Designing a Nanobody Against a Cro/Cl Family Transcriptional Regulator

The target is a Cro/Cl family transcriptional regulator from Gammaproteobacteria, and the binder is a nanobody.

Target sequence: MNDIQRAIHIIGTNRLAKACRVKHPSVNKWGKAGRLPRTEWTGETRYAEVIEQLSEGRVTVKELLRLPHRPPR
Starting nanobody: QVQLQESGGGLVQAGGSLRLSCVASGRISEDSIMVWFRQAPGKERKFVAAILEDNTLYAESVKGRFTISRDNAKNTVHLQMNSLKPEDTAVYYCHSRDFKIFEKYWGKGTQVTVSS

Predicted complex (target, then binder):
Amino acid sequence: MNDIQRAIHIIGTNRLAKACRVKHPSVNKWGKAGRLPRTEWTGETRYAEVIEQLSEGRVTVKELLRLPHRPPR
Amino acid sequence: QVQLQESGGGLVQAGGSLRLSCVASGRISEDSIMVWFRQAPGKERKFVAAILEDNTLYAESVKGRFTISRDNAKNTVHLQMNSLKPEDTAVYYCHSRDFKIFEKYWGKGTQVTVSS
Repeated sequence: MNDIQRAIHIIGTNRLAKACRVKHPSVNKWGKAGRLPRTEWTGETRYAEVIEQLSEGRVTVKELLRLPHRPPR
Repeated sequence: QVQLQESGGGLVQAGGSLRLSCVASGRISEDSIMVWFRQAPGKERKFVAAILEDNTLYAESVKGRFTISRDNAKNTVHLQMNSLKPEDTAVYYCHSRDFKIFEKYWGKGTQVTVSS
């Protein structure tokens, strides 16, 4: 279970989507991808902060923005 | 309050390299995302690269050519730019956002010009 899926499990898809002002497919897409959109890094969106707050610190911004390890090329 | 100052820009021929630096006046906390943006004349400001701790993210147009890194002891973030192309010509901006205290800062930019 990735950190996004863990957050969805703790918070619930409905509540998470409402708090981030997005629709359910966006939340499901994040869970499937295991990462938030690039806009979280640029500061255009701040979903990670909302998710940390809703989870009462059980899933952190640092965990949510951590990218999966890539094999060397 | 943090002030960001970019340096290392200049004129370089295609295929060349430049190393940009961004020095912060205050301590860059490990809770800060450091980002490089660039803006070509008449175009929107675009994401280049970001770093949070050991995690990095790159725009597709620069992957494999640019490397972002940071030196917390010197409050500095670097952008090593290799294999430069004329389309890399832009003003490069350093950006800092702290996700714990909800603060963000911008540098004033450094010009990079790549001649063909």

Every structure and every outcome described here was computed by a structure prediction model; nobody has measured binding.

1. Round 1 takes the starting design as its parent, the design against which a change is judged. Residues are numbered sequentially along each chain. Two substitutions are made together: E30D in CDR1 and N55Q in CDR2. Glu30 comes only marginally near the target's Lys62, while Asn55 lies against the target's Arg66. The double variant ranks higher than the parent, and both changes are carried forward. Asp30 remains at the margin of Lys62. Gln55 still lies against Arg66, now also touches Leu67, and its side chain hydrogen-bonds to the backbone of Leu67. The longer amide side chain probably helps by reaching further while staying polar, although the two substitutions were not separated.

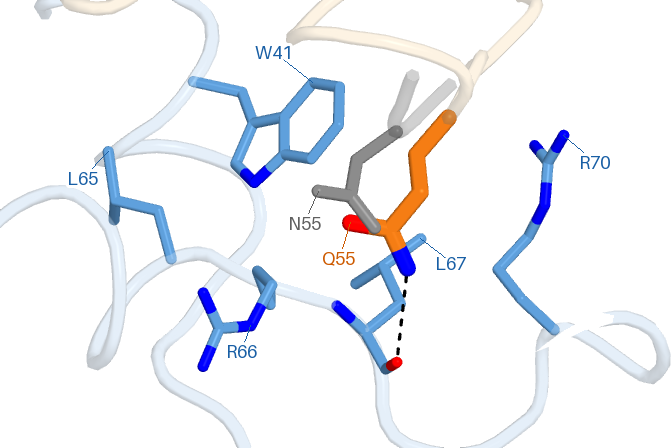
Close-up of N55Q, with the old side chain in gray, the new one in orange, and the target's Trp41, Leu65, Arg66, Leu67 and Arg70 in blue. Dashes in these pictures mark polar contacts in a single prediction; the text follows the consensus of the predictions, so the two can differ.

2. Round 2 stays in CDR2 with A50Y and T56S. In the parent, Ala50 sits against the target's Trp41, and Thr56 makes only slight contact with Trp41 and Leu67. Predicted binding is greatly reduced, so the parent is kept. The model no longer settles on a confident placement for the nanobody, which leaves no new contacts to read. Tyrosine is far bulkier than alanine and may not fit against Trp41, but the pair was tried together and the blame cannot be assigned.

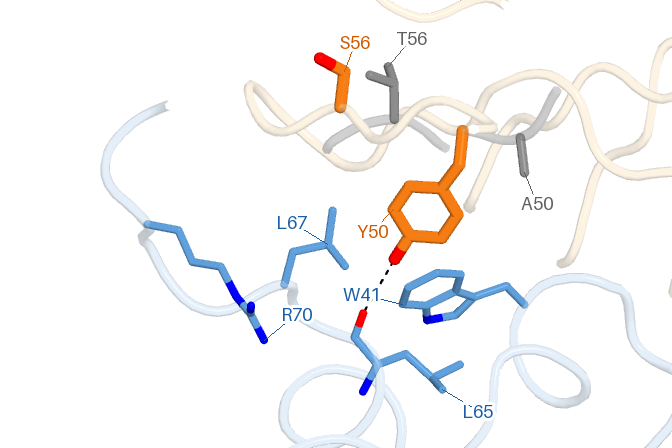
Close-up of A50Y and T56S, with the target's Trp41, Leu65, Leu67 and Arg70.

3. Round 3 makes a single substitution in CDR1, D31W. Asp31 forms a salt bridge with the target's Lys62. The variant ranks far lower, and Asp31 stays. Again the prediction gives no reliable pose. Tryptophan is large and uncharged, so it cannot replace the acid's attraction to the lysine, and that is the likeliest reason for the loss.

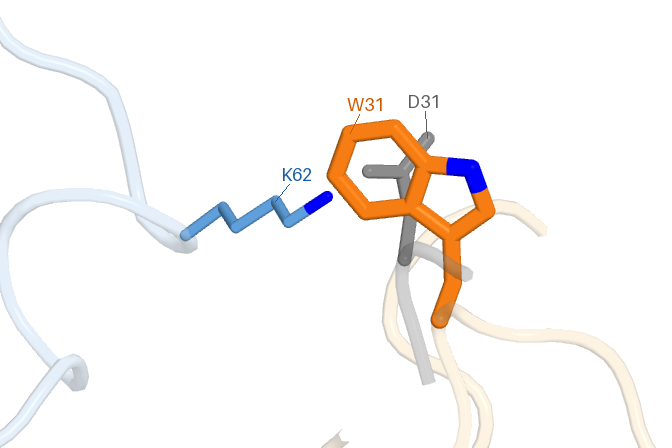
Close-up of D31W, with the target's Lys62.

4. Round 4 moves to CDR3 with R97Y and F102L. Arg97 hydrogen-bonds through its side chain to the backbone of the target's Glu40 and lies against Gly43, but it is also close to Arg46, which carries the same charge. Phe102 packs against Glu49. With both changes, predicted binding is improved, and the double variant becomes the parent. Tyr97 now rests on Thr42 and Gly43 and hydrogen-bonds to Arg46 and Glu49, while Leu102 lies against Arg46. Nearby, Lys104 gains contact with Gly43. A plausible reason is that one fewer positive charge crowds Arg46, where Lys104 is also close; the contribution of F102L remains unknown.

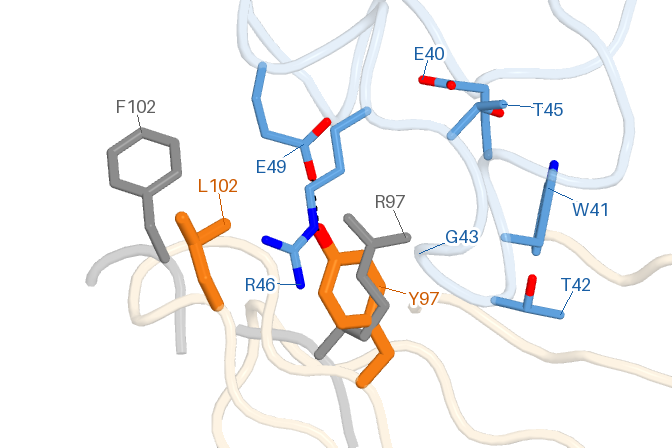
Close-up of R97Y and F102L, with the target's Glu40, Trp41, Thr42, Gly43, Thr45, Arg46 and Glu49.

5. Round 5 combines I51L in CDR2 with Y97F and F99L in CDR3. Ile51 has only faint contact with Trp41. Tyr97 holds the contacts gained in the previous round, and Phe99 packs against the target's Val61 and Lys62. The triple variant ranks far lower, and none of its changes is kept. No dependable pose emerges. Phenylalanine lacks the hydroxyl that lets tyrosine hydrogen-bond, which may contribute, but three simultaneous changes leave the cause open.

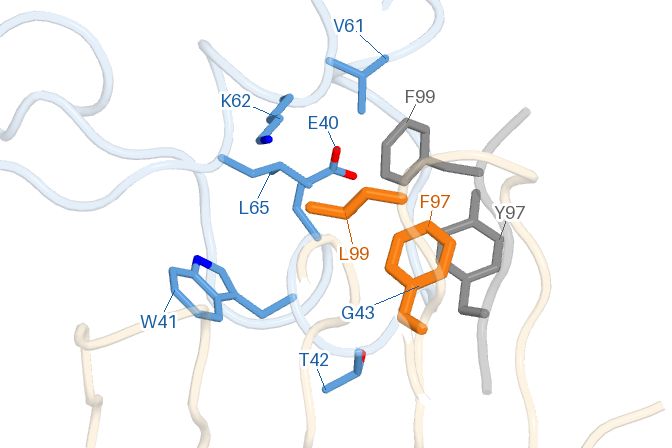
Close-up of Y97F and F99L, with the target's Glu40, Trp41, Thr42, Gly43, Val61, Lys62 and Leu65.

6. Round 6 pairs D54T in CDR2 with K104E in CDR3. Asp54 has no lasting contact with the target. Lys104 hydrogen-bonds through its side chain to the backbone of Gly43 and lies against that residue, though it sits near the like-charged Arg46. Predicted binding is much reduced, and the parent stands. The nanobody's placement is uncertain in the new prediction. Losing the lysine's hydrogen bond could matter, yet a glutamate near Arg46 should be electrostatically welcome, so the parent's contacts do not settle the question.

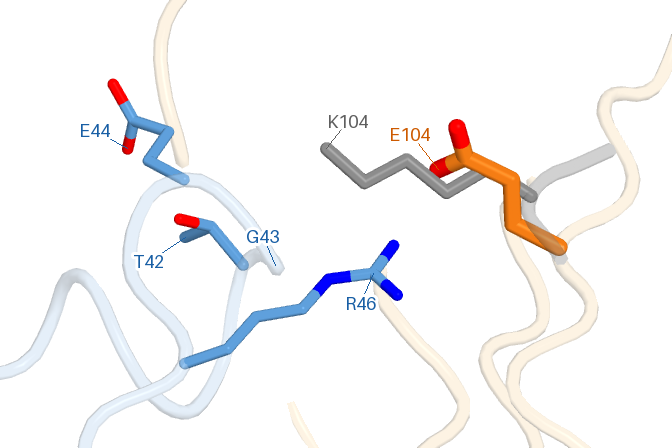
Close-up of K104E, with the target's Thr42, Gly43, Glu44 and Arg46.

7. Round 7 tests K104E with a different partner, I33L in CDR1. Ile33 packs against the target's Trp41, and Lys104 has the same contacts with Gly43 and the same proximity to Arg46 as before. This combination also ranks far lower and is set aside. Once more the model offers no trustworthy pose. Isoleucine and leucine are alike in size and greasiness, and the new acid would face a positive charge, so simple chemistry does not explain the size of the drop.

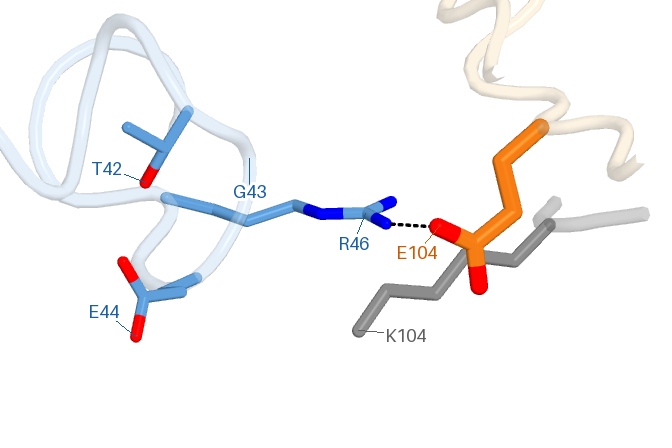
Close-up of K104E, here made alongside I33L, with the target's Thr42, Gly43, Glu44 and Arg46.

8. Round 8 joins D54T in CDR2 to Y97R in CDR3, the latter restoring the starting residue. Asp54 again has no steady partner, while Tyr97 touches Thr42 and Gly43 and hydrogen-bonds to Arg46 and Glu49. The variant ranks lower, by a clear but less drastic margin, and the parent is retained. Here the pose can be read. Arg97 regains its hydrogen bond to the backbone of Glu40 and its contact with Gly43, but is again close to Arg46. Contacts from Leu102 to Arg46 and from Lys104 to Gly43 disappear, as does the hydrogen bond from Asp30's backbone to Lys62. Renewed repulsion around Arg46 is a reasonable inference, with D54T as a possible contributor.

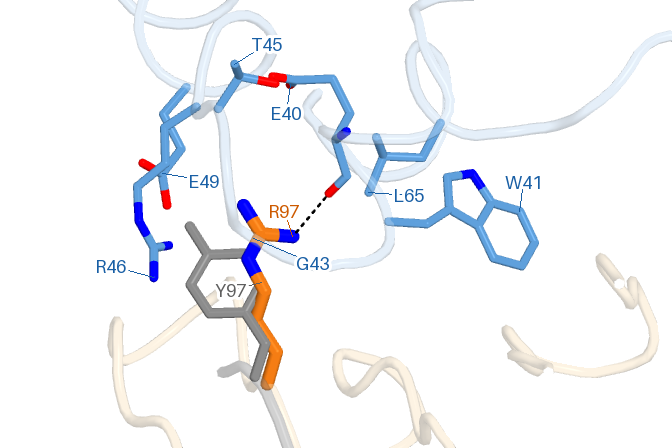
Close-up of Y97R, with the target's Glu40, Trp41, Gly43, Thr45, Arg46, Glu49 and Leu65.

9. Round 9 changes Q55L in CDR2 and Y97S in CDR3. Gln55 lies against Arg66 and hydrogen-bonds to the backbone of Leu67; Tyr97 contacts Thr42, Gly43, Arg46 and Glu49. Predicted binding falls steeply, and neither change is carried forward. The pose is not confident. Leucine cannot make the glutamine's hydrogen bond, and serine is much smaller than tyrosine, so both changes plausibly cost contacts, in proportions this round cannot show.

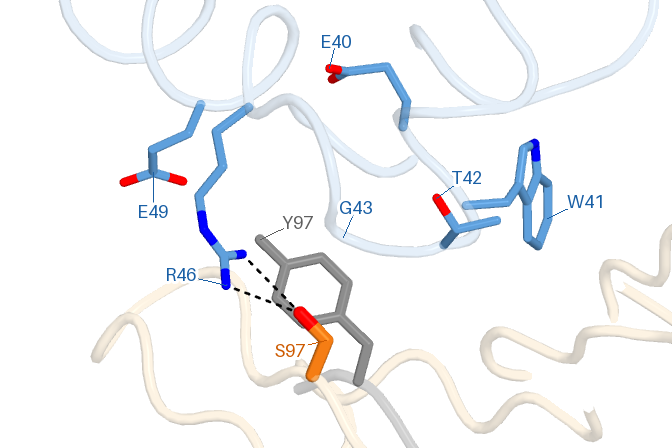
Close-up of Y97S, with the target's Glu40, Trp41, Thr42, Gly43, Arg46 and Glu49.

10. Round 10 applies D31K in CDR1 and E53Y in CDR2. Both original residues are acids that form salt bridges with the target's Lys62, and Glu53 also packs against it. The result ranks far lower, leaving the parent in place. No confident arrangement is predicted. The pair removes two negative charges facing Lys62 and adds a positive one, so charge repulsion is a likely cause, though the two positions are not tested separately.

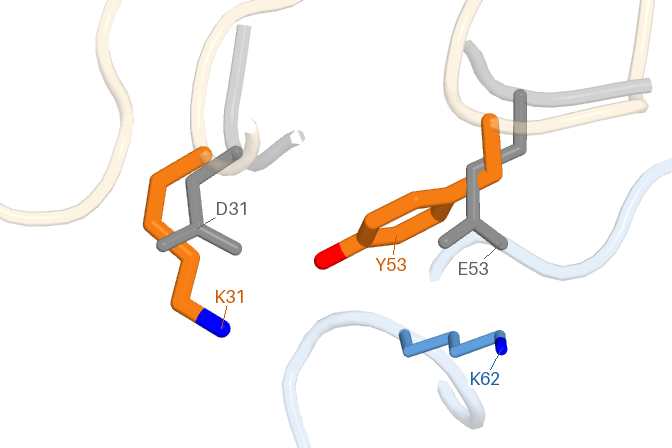
Close-up of E53Y and D31K, with the target's Lys62.

11. Round 11 makes three substitutions: I33L in CDR1, with F99L and K104E in CDR3. Ile33 packs against Trp41, Phe99 against Val61 and Lys62, and Lys104 sits on Gly43, hydrogen-bonded to its backbone and close to Arg46. Predicted binding is greatly improved, and all three changes enter the parent. Leu33 keeps the contact with Trp41. Leu99 touches Leu65 as well as Val61 and Lys62, and Glu104 forms a salt bridge with Arg46. Round 7 had the same parent and the other two changes, so adding F99L is what separates the two outcomes. Leucine's smaller, flexible side chain may suit this greasy patch better, at least in the company of Leu33 and Glu104.

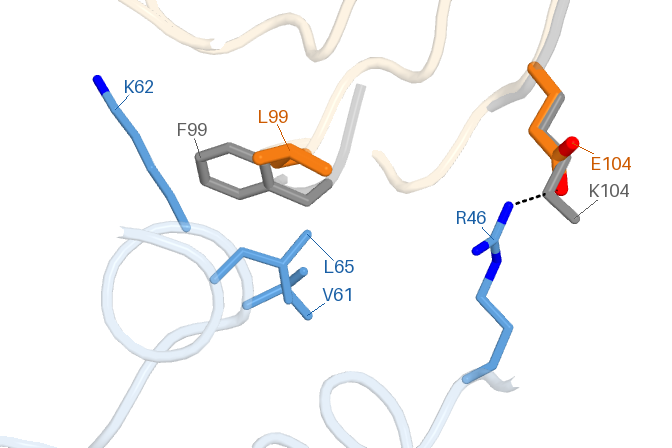
Close-up of F99L and K104E, with the old binder laid onto the new pose and the target's Arg46, Val61, Lys62 and Leu65.

12. Round 12 makes one small change in CDR1, S29T. Ser29 has no steady contact with the target. The ranking is essentially unchanged, and the parent keeps its serine. Thr29 has no steady contact either. A modest change between two small hydroxyl-bearing residues, away from the target, would be expected to matter little.

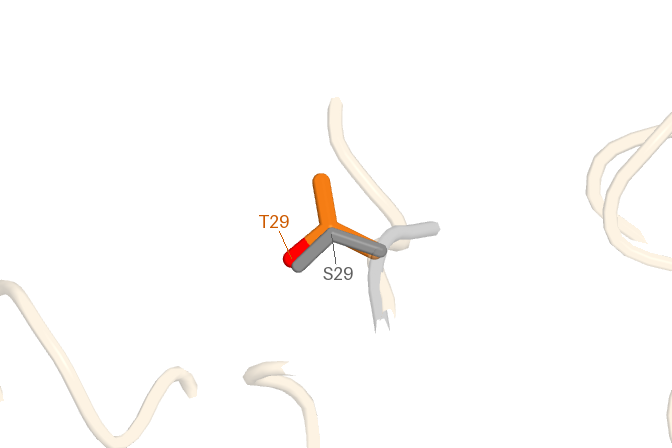
Close-up of S29T, where no target residue is close enough to be drawn.

13. Round 13 returns to CDR3 with L99W and L102V. Leu99 packs against Val61, Lys62 and Leu65, and Leu102 against Glu49 and Val61. The double variant ranks far lower and is not adopted. Its pose is unreliable. Tryptophan may be too large for the space leucine occupies, while valine is a little shorter than leucine; the round does not say which change does the harm.

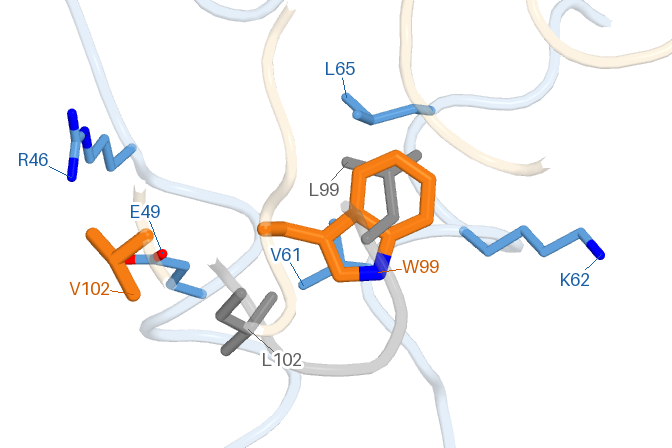
Close-up of L99W and L102V, with the target's Arg46, Glu49, Val61, Lys62 and Leu65.

14. Round 14 alters D31Y and L33H in CDR1 and L52M in CDR2. Asp31 forms its salt bridge with Lys62, Leu33 packs against Trp41, and Leu52 touches Trp41 and Leu65. Predicted binding is sharply reduced, and the parent is unchanged. The model finds no confident pose for the trio. Tyrosine gives up the negative charge facing Lys62, and histidine is more polar than the leucine it replaces beside Trp41; either could hurt, and the effect of methionine is hidden among them.

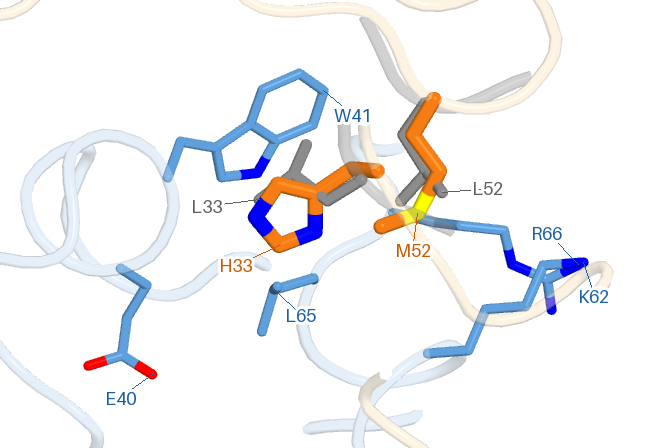
Close-up of L52M and L33H, with the variant laid onto the earlier design's pose and the target's Glu40, Trp41, Lys62, Leu65 and Arg66.

15. Round 15 isolates Y97F in CDR3. In the current parent, Tyr97 packs against Arg46 and hydrogen-bonds to Glu49. The single substitution ranks far lower, so tyrosine remains. This time the contacts are visible: Phe97 still lies against Arg46 but has no hydrogen bond to Glu49, and the hydrogen bond from Asp30's backbone to Lys62 is also missing. Since the two side chains differ only by a hydroxyl, the lost polar contact is the natural suspect.

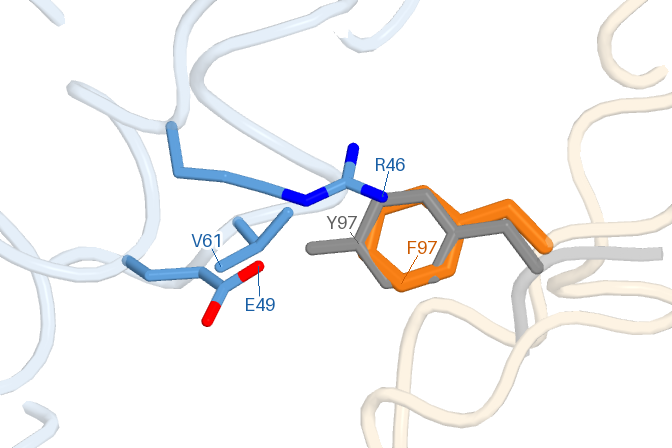
Close-up of Y97F, with the target's Arg46, Glu49 and Val61.

16. Round 16 isolates Q55R in CDR2. Gln55 lies against Arg66 and Leu67 and hydrogen-bonds to the backbone of Leu67. The variant ranks far lower, and glutamine is kept. Arg55 makes only glancing contact with Trp41, Leu67 and His69. Glu53 loses its packing against Lys62, and Asp30's backbone hydrogen bond to Lys62 goes too. A positive side chain is poorly suited to a place beside Arg66, which probably explains at least part of the loss.

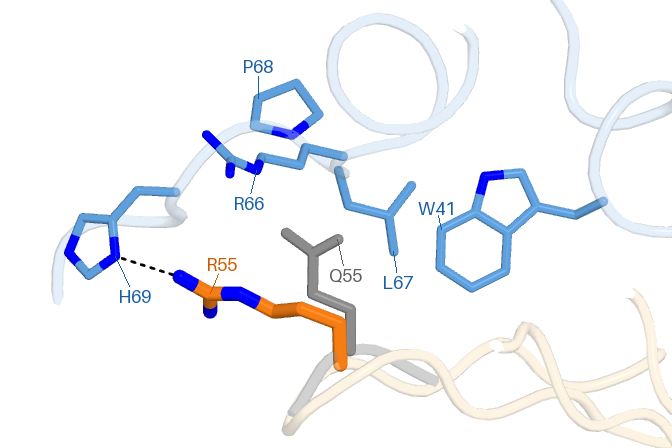
Close-up of Q55R, with the target's Trp41, Arg66, Leu67, Pro68 and His69.

17. Round 17 makes Y97R alone, in a parent that now carries Leu99 and Glu104. Tyr97 packs against Arg46 and hydrogen-bonds to Glu49. Predicted binding is improved, and Arg97 is carried forward. Its side chain hydrogen-bonds to the backbone of Glu40, forms a salt bridge with Glu49 and packs against Arg46 despite the like charge. In round 8 the same substitution accompanied a lower rank, but then D54T was present and position 104 was a lysine. Glu104 may now offset the positive charge gathered around Arg46.

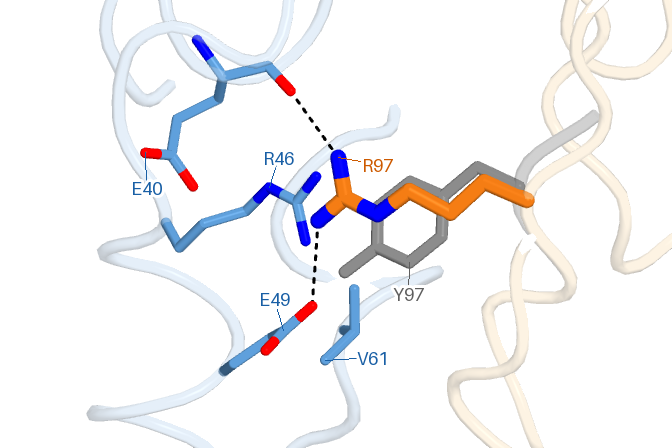
Close-up of Y97R, with the target's Glu40, Arg46, Glu49 and Val61.

18. Round 18 combines S29T in CDR1 with E103K in CDR3. Neither Ser29 nor Glu103 has a steady contact with the target. Predicted binding is unchanged, and the parent is kept. Thr29 and Lys103 also stay clear of steady contacts. Even a reversal of charge at position 103 appears to matter little, as one would expect away from the interface.

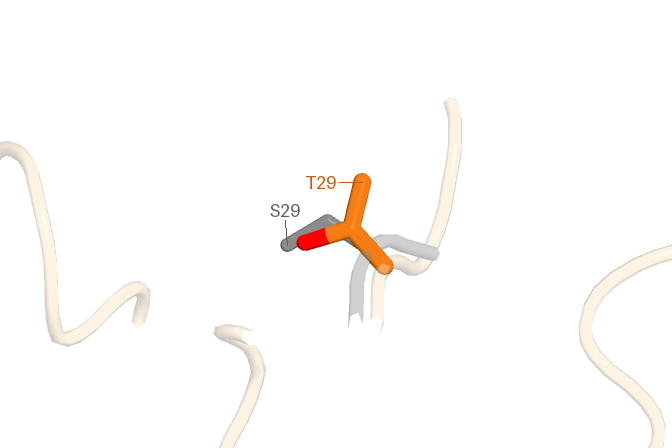
Close-up of S29T, here made alongside E103K, with no target residue close enough to be drawn.

The best design overall is therefore the one from round 17. It ranks far higher than the starting nanobody and differs from it by E30D, I33L, N55Q, F99L, F102L and K104E; position 97 has returned to its original arginine.

Final nanobody: QVQLQESGGGLVQAGGSLRLSCVASGRISDDSLMVWFRQAPGKERKFVAAILEDQTLYAESVKGRFTISRDNAKNTVHLQMNSLKPEDTAVYYCHSRDLKILEEYWGKGTQVTVSS

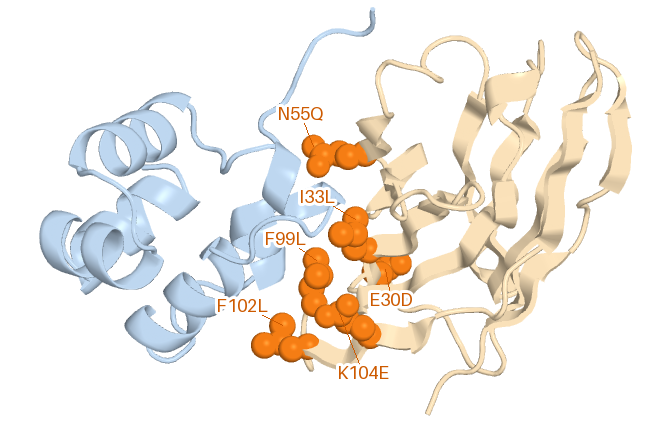
The whole final complex, with the target in pale blue, the binder in pale orange, and the side chains that differ from the start shown as orange spheres.

What this target wants from a binder

The predictions favor a binder that matches the target's charges around a greasy center. At that center is the target's Trp41, met by Leu33, Ala50, Leu52 and Leu57. Leucine is favored at 33 only as part of a successful group. The failures that included a bulky residue at 50, or histidine at 33 with methionine at 52, advise caution without proving that any one of them is at fault.

Beside this center, the target's Lys62 calls for acids. Asp31 and Glu53 both form salt bridges with it. Tryptophan at 31 fares badly on its own, and lysine and tyrosine there appear only in failed combinations, so keeping the aspartate is the best-supported choice. At position 55, a neutral polar side chain long enough to reach the backbone of Leu67 is favored. Arginine fails there alone, and leucine fails in company.

In CDR3, leucine at 99 suits the patch formed by Val61, Lys62 and Leu65, with clear support when Leu33 and Glu104 are present. Leucine at 102 belongs to the best design, but its own effect was never isolated. Position 97 needs a side chain that can make polar contacts with Glu49: tyrosine and arginine can both serve, while phenylalanine fails on its own. Arginine is favored once Glu104 is in place to face Arg46. Glu104 itself did poorly in two earlier combinations, so its value seems to depend on its neighbors.

The predictions therefore advise against adding positive charge beside Arg66 or Lys62, removing the polar group at 97, or judging a substitution apart from its surroundings. Position 29 looks tolerant, and 103 probably is too, so changes there are unlikely to gain much.